Interviewer: The target is the protein NrdI: MLIAYDSRTGNVRRFVRKLDAESVQIDDGLTVRQPFVVVTYTTGFGEVPKKVDDFLKVNGEHLVGVAASGNRNWGQSFARSADVIAERYGVPVICKFELSGTEQDVKQFMERVEELWPAGTLS

The starting binder is a nanobody, numbered sequentially along its chain: QLQLVESGGGLVQAGGSMRLSCAASGSISANSMGWHRQAPGKQRELVAAIIRIFTLYDDSVKGRFTISRDNTKNTVYLQMNSLKVEDTAVYYCARTIMTAYSTNRYWGQGTQVTVSS

In silico complex, binder last:
């Protein structure tokens, strides 16, 4: 399972580095032709970062799940970028985490990716 | 609650073909759908899965089985070709529903597939 991510402050990058998975940082012009999970951050208004939004407009048919970093002080807007993406592309929210994520967040992410896309049967 | 109903099982000779169907009571377009099988005395094992536009197969069935989905009919299919005696099992349709807080897997009742030599 490929992880495509964008990180503003290094938190998402640090979370992704804890995962036992291949990853790629989202940049302008990146094309993905295999199933992927996106890991993003949330802006202060619960919005999807523009770079992630633009990437998904081009690559969204290959998206299979989403995770996002957020701040629990936002209440209902906690990691809301994941919910926006999930609704727009018809994919599950795999994980919501704070900062760079806990060991439990990493474990939950990996277990849930395996439930969606069992590694033993990947092509 | 979404319900899954399998059909199409039965007796077939080795080398034959069979198509299983799984009718869902609601939309399956956003879900991970799959076929599992359980042979007598064995644990239930994944055979094939479909999520979005992607499919995956257990190595034992690659090239012989094809999973497909018709989202307008809320139905998942398993086309089984070149059947072998070792494919004999009860076949179960499965739906995985994941939220940020839980993962739930739902099963059909199963349909028996028996491959005779």
């Amino acid at each position: 399972m490929l992880i495509a991510y964008d990180s503003r402050t290094g938190n998402v990058r640090r979370f992704v580095r804890k995962l036992d998975a291949e990853s790629v940082q989202i940049d302008d012009g990146l094309t993905v032709r295999q199933p992927f999970v996106v890991v993003t951050y949330t802006t202060g208004f619960g919005e999807v970062p523009k770079k992630v939004d633009d990437f998904l407009k081009v690559n969204g048919e290959h998206l299979v799940g989403v995770a996002a970093s957020g701040n629990r002080n936002w209440g209902q807007s906690f990691a809301r970028s994941a919910d926006v993406i999930a609704e727009r592309y018809g994919v599950p929210v795999i994980c919501k985490f704070e900062l760079s994520g806990t060991e439990q967040d990493v474990k939950q992410f990996m277990e849930r990716v395996e439930e969606l896309w069992p590694a033993g049967t990947l092509s | 609650q979404l319900q899954l109903v399998e059909s199409g099982g039965g007796l077939v000779q080795a080398g034959g073909s069979m198509r299983l169907s799984c009718a869902a009571s609601g939309s399956i377009s956003a879900n991970s759908m799959g076929w599992h099988r359980q042979a007598p005395g064995k644990q239930r094992e994944l055979v094939a899965a479909i999520i979005r536009i992607f499919t995956l197969y257990d190595d034992s069935v690659k090239g012989r089985f094809t999973i497909s989905r018709d989202n307008t009919k809320n139905t998942v299919y398993l086309q089984m070709n070149s059947l072998k005696v070792e494919d004999t099992a009860v076949y179960y349709c499965a739906r995985t529903i994941m939220t940020a807080y839980s993962t739930n897997r739902y099963w059909g009742q199963g349909t028996q597939v028996t491959v005779s030599s």

Where do they meet?

Designer: CDR2 lies against target E61 to V64 and W117, CDR3 against target P92 to K96 and the helix bearing R112, E115 and L116, and CDR1 beside target G90. All structures and outcomes here are computed, not measured. Each mutant is compared with the parent, the best design so far, and residues are the binder's unless marked as the target's.

Interviewer: What does R52→G + A100→P do?

Designer: Predicted affinity falls sharply. In the parent, R52 hydrogen-bonds to the backbone of target L63, and the backbone of A100 to target R112. The mutant cannot be placed reliably, and either change could be responsible.

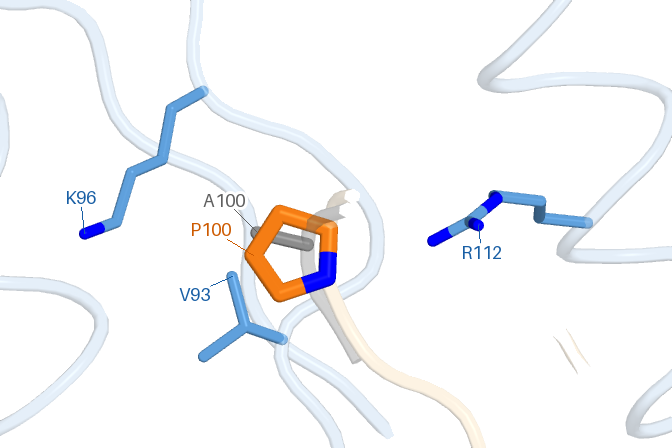
A100→P beside target V93, K96 and R112, with the old side chain gray, the new one orange and target residues blue. Only one of the repeated predictions is pictured each time, with dashes for its possible hydrogen bonds; the discussion ignores those that don't recur across predictions.

Interviewer: And Y101→E, in CDR3?

Designer: Predicted affinity holds steady, so the parent stays. Both side chains only graze target R112, which may be why the added charge gains nothing.

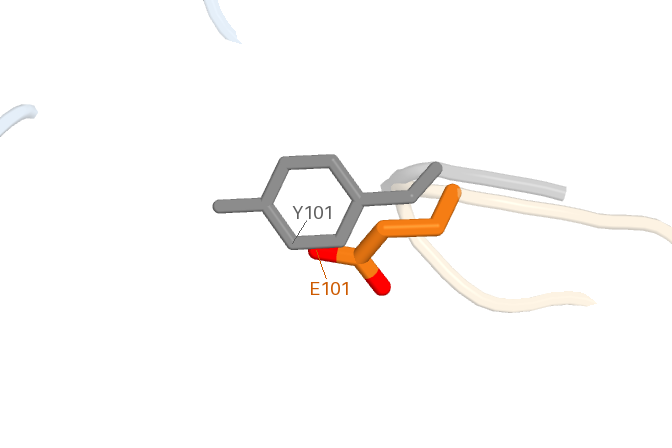
Y101→E, with no target residue near enough to draw.

Interviewer: What about R52→Y alone?

Designer: It is expected to hurt badly, and no dependable pose emerges. Arginine reaches the backbone of target L63 while resting on V91, and a rigid ring probably cannot do both.

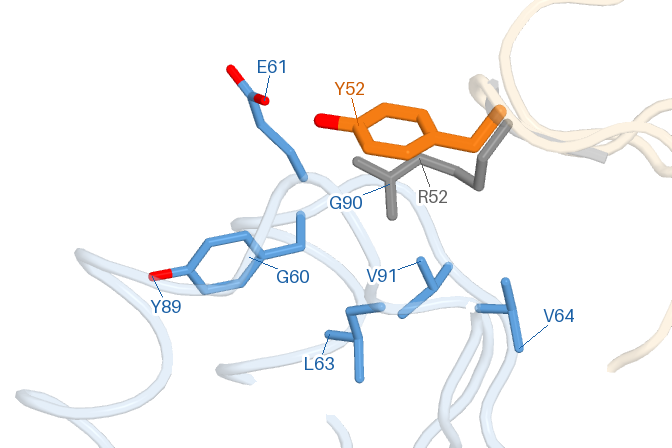
R52→Y among target G60, L63, Y89 and V91.

Interviewer: How does A30→Y fare in CDR1?

Designer: Predicted affinity is about level, and alanine stays. Tyrosine rests on target G90 just as alanine does, while I51 trades target L116 for P92.

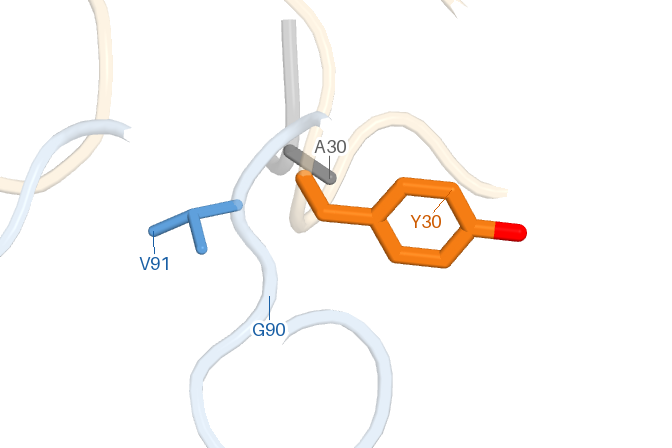
A30→Y beside target G90 and V91.

Interviewer: And R52→S + Y57→G?

Designer: Predicted affinity falls, and the pose is uncertain. Serine is probably too short for arginine's bond to target L63. Y57 only brushes target T121, though glycine there could loosen CDR2.

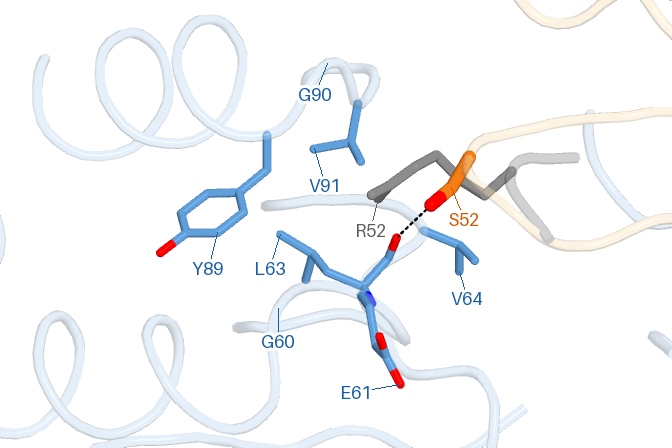
R52→S near target L63, V64 and V91.

Interviewer: What comes of A30→T + F54→R?

Designer: The pair is expected to hurt, and yields no trustworthy pose. A30 touches target G90, while F54 nestles among target P35, H62, V64 and W117. That largely nonpolar patch may resist a charge, but neither change is isolated.

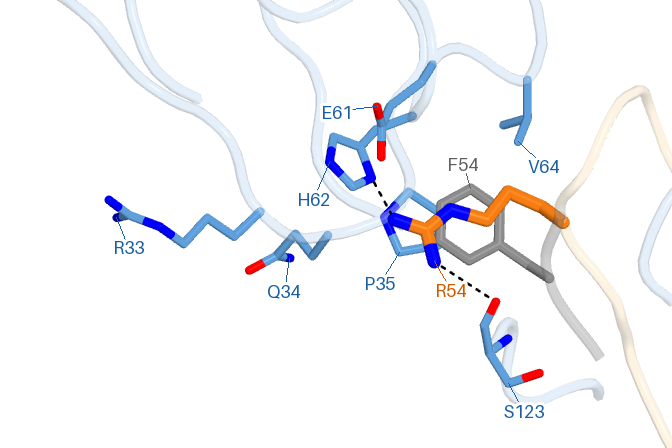
F54→R near target P35, H62 and V64.

Interviewer: What about S29→R + N31→D?

Designer: Predicted affinity rises sharply, making this the parent. Neither original CDR1 residue keeps a contact. R29 now hydrogen-bonds to the backbone of target E87 and R88 and lies against G90, while D31 stays unengaged. Exposed carbonyls near a helix end plausibly suit arginine.

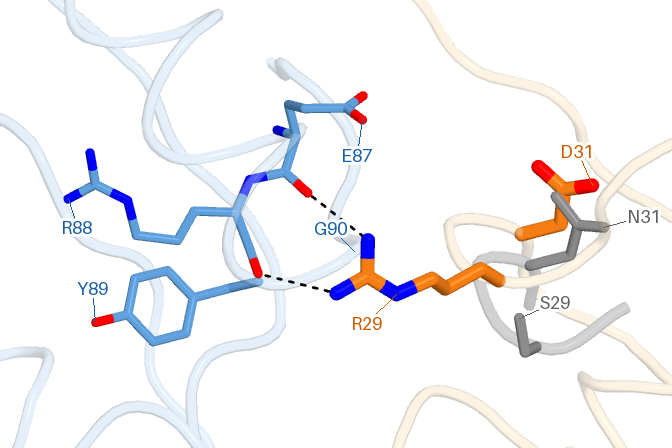
S29→R + N31→D with target E87, R88, Y89 and G90.

Interviewer: And L56→R + M98→I?

Designer: This is expected to help, and both carry forward. Position 56 leaves target T121 and L122 to lie on W117 and bond to the P118 backbone. Position 98 stays hydrophobic, exchanging target I94 for E115, while T99 loses its backbone bond to target R112. The credit cannot be divided.

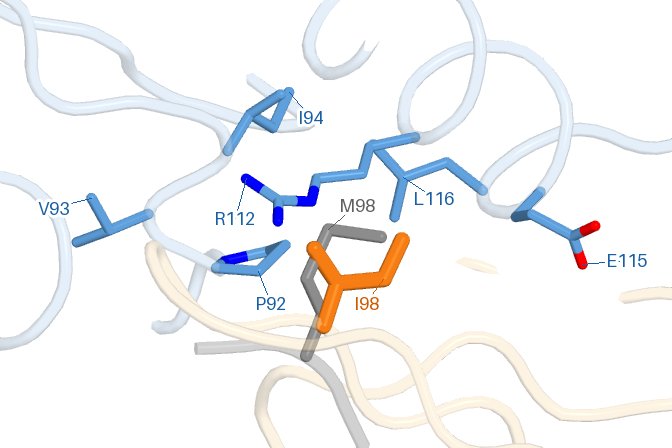
M98→I among target P92, I94, R112, E115 and L116.

Interviewer: How about I51→K + R52→M?

Designer: Predicted affinity falls steeply, with no reliable pose. Lysine would bring charge against the nonpolar target V64, L116 and W117. Methionine cannot supply the hydrogen bonds R52 makes in this parent to the backbone of target G60, L63 and Y89. Either might suffice.

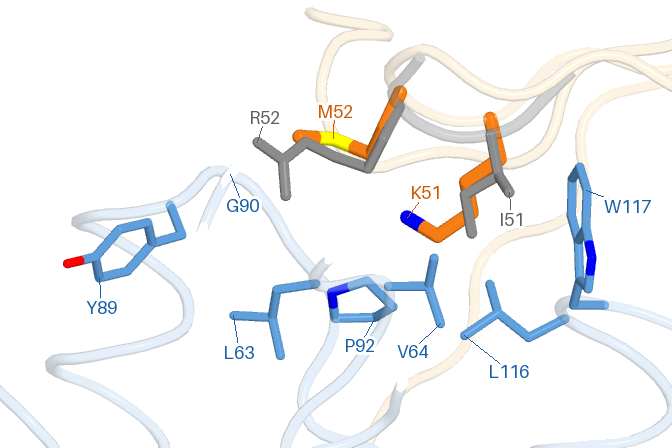
I51→K + R52→M near target L63, V64, Y89, L116 and W117.

Interviewer: What does T99→N do?

Designer: Predicted affinity hardly moves, so threonine remains. Both residues merely skim target V93, I94 and R112.

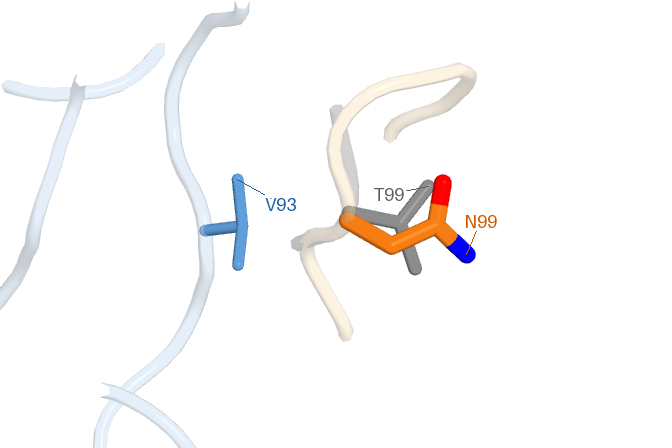
T99→N beside target V93.

Interviewer: And R29→Y + R105→K?

Designer: Together they are expected to hurt. Tyrosine still touches target G90 but drops the bonds to E87 and R88. Lysine, though positive, loses R105's salt bridge to target E115, perhaps through shorter reach. R52 also loses its bond to target G60.

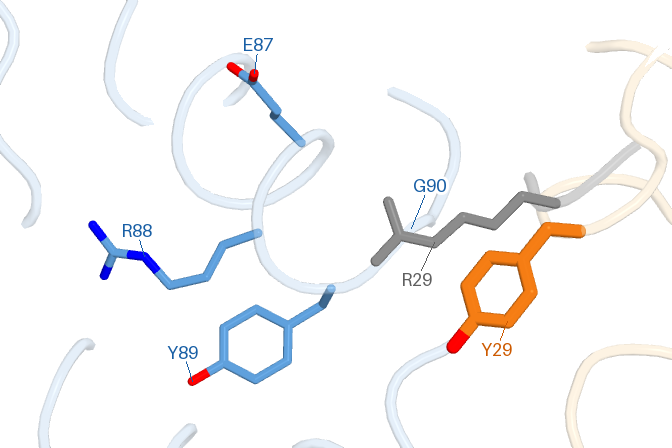
R29→Y beside target E87, R88 and G90.

Interviewer: What happens with F54→H + R56→I?

Designer: Predicted affinity is much the same, and the parent stands. Histidine gives up target V64 but hydrogen-bonds to H62. Isoleucine replaces the bond to target P118 with packing against P118 and L122. The gains and losses may cancel.

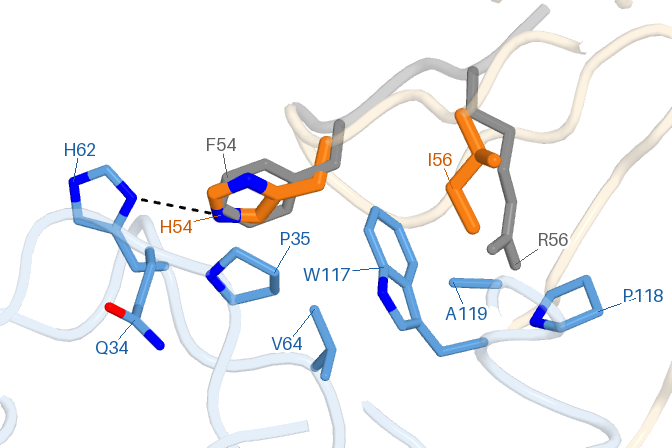
F54→H + R56→I with target P35, H62, W117 and P118.

Interviewer: And I53→Y + F54→M?

Designer: The expected effect is neutral, so neither is kept. Tyrosine has less contact with target E61 than isoleucine does. Methionine still covers target P35, H62, V64 and W117, suggesting that position 54 need not be aromatic.

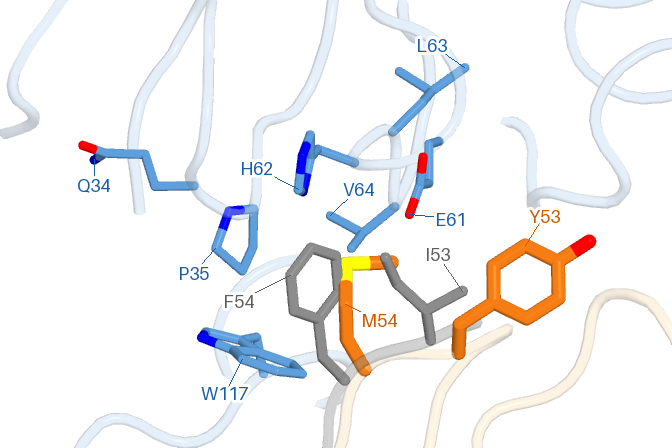
I53→Y + F54→M near target P35, E61, H62 and W117.

Interviewer: What about T96→K + I98→V?

Designer: Predicted affinity stays level, leaving the parent in place. Lysine bonds to the backbone of target E115, which threonine scarcely reaches, but the smaller valine loses target P92. T99 regains its bond to target R112, while A100 parts from target K96.

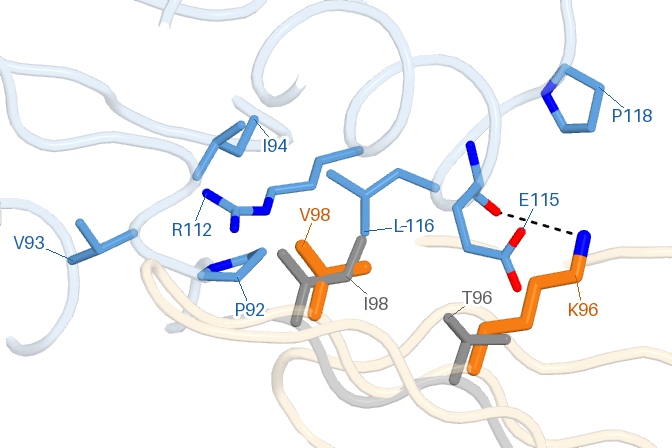
T96→K + I98→V with target P92, R112, E115 and L116.

Interviewer: How does A30→F + T99→D fare?

Designer: It is expected to hurt greatly. Phenylalanine adds target E87 and G90 to alanine's V91 contact, and the D99 backbone bonds to target R112, while A100 stops resting on target V93. These contacts do not explain so large a drop.

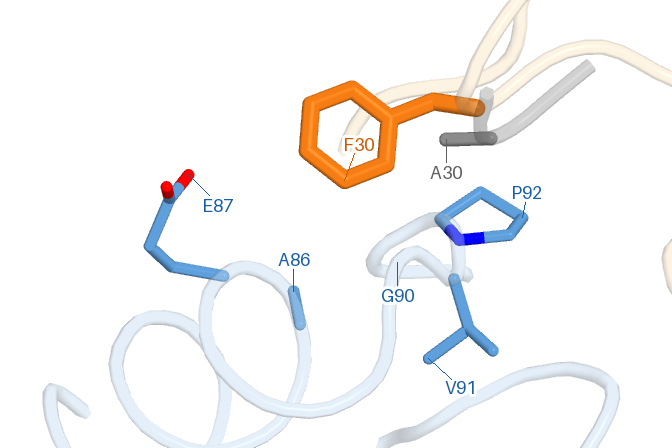
A30→F near target E87, G90 and V91.

Interviewer: And R29→S alone?

Designer: Predicted affinity falls. Serine loses the backbone bonds to target E87 and R88 and only grazes G90. Since D31 is still present, this shows that R29 itself contributes.

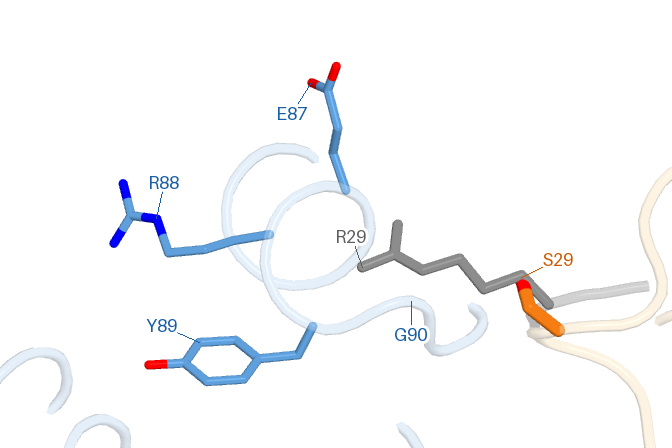
R29→S beside target E87, R88 and G90.

Interviewer: What does I51→V do?

Designer: Predicted affinity rises, and this becomes the parent. Valine keeps isoleucine's contacts with target V64, L116 and W117. Meanwhile R56 meets target S123, and both the Y57 backbone and framework K62 hydrogen-bond to that residue. The smaller side chain may let the target's tail settle closer.

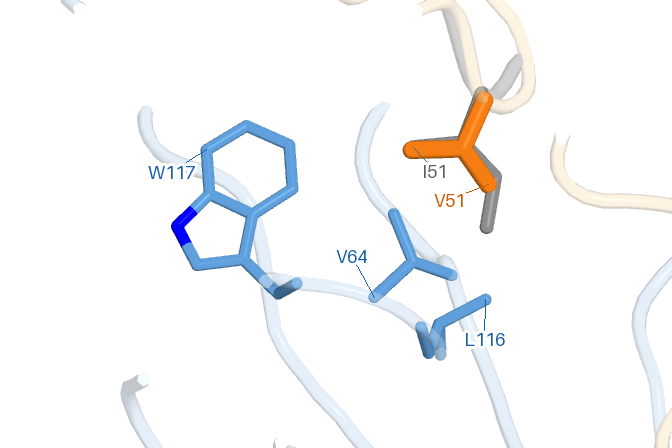
I51→V against target V64, L116 and W117.

Interviewer: And R29→T + R52→D?

Designer: Predicted affinity falls a long way, and no convincing pose remains. Both arginines donate hydrogen bonds to the target backbone. Threonine probably lacks the reach, and aspartate would face carbonyl oxygens with a negative charge.

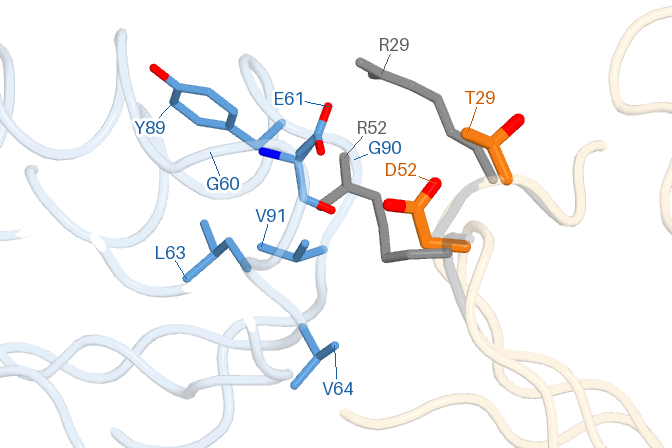
R29→T + R52→D laid onto the parent's pose, near target G60, L63, Y89 and G90.

Interviewer: What about R29→W + R56→K?

Designer: That is expected to hurt severely. Tryptophan lies on target Y89 and G90 without arginine's bonds. Lysine keeps the bond to target P118 but not to L122, and Y57 and K62 release target S123. Both sites may contribute.

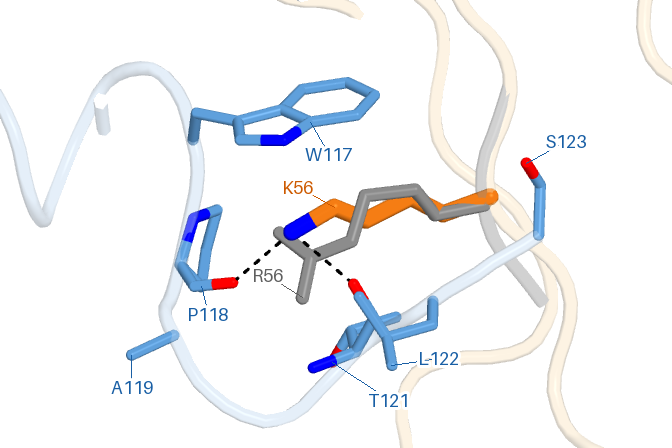
R56→K with target W117, P118, L122 and S123.

Interviewer: Which design is best overall?

Designer: The one carrying S29→R + N31→D + I51→V + L56→R + M98→I, with a confidently modelled interface and predicted affinity far above the start: QLQLVESGGGLVQAGGSMRLSCAASGSIRADSMGWHRQAPGKQRELVAAIVRIFTRYDDSVKGRFTISRDNTKNTVYLQMNSLKVEDTAVYYCARTIITAYSTNRYWGQGTQVTVSS

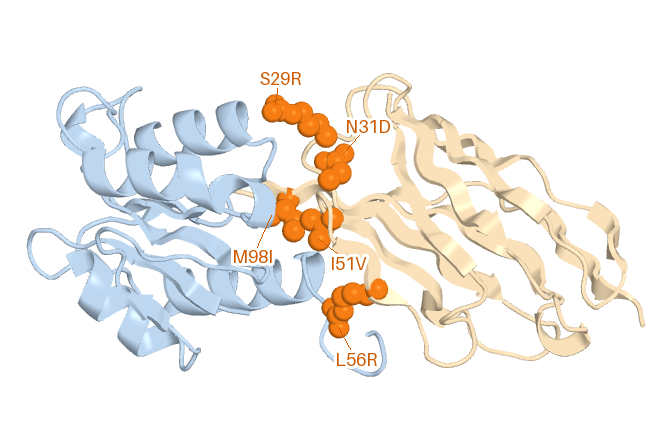
The final complex, target pale blue and binder pale orange, with side chains that differ from the start as orange spheres.

Interviewer: So what does this target want from a binder?

Designer: The predictions favor arginines that reach exposed target backbone, set around a hydrophobic center. R29 serves target E87 and R88, and R52 serves target G60, L63 and Y89. Every mutant replacing either has lower predicted affinity.

In the center, they favor a small nonpolar valine at 51 against target V64, L116 and W117, a sizeable uncharged residue at 54, and a branched hydrophobic one at 98. At the edges, R56 engages the target's tail, though isoleucine is tolerated alongside H54, while A100 sits against target V93 and R105 pairs with target E115. Positions 99 and 101 gain nothing from the single changes tried.

Above all, the predictions argue against losing R29 or R52. More tentatively, since these come from paired changes, they disfavor positive charge at 51 or 54, proline at 100, and F30 combined with D99.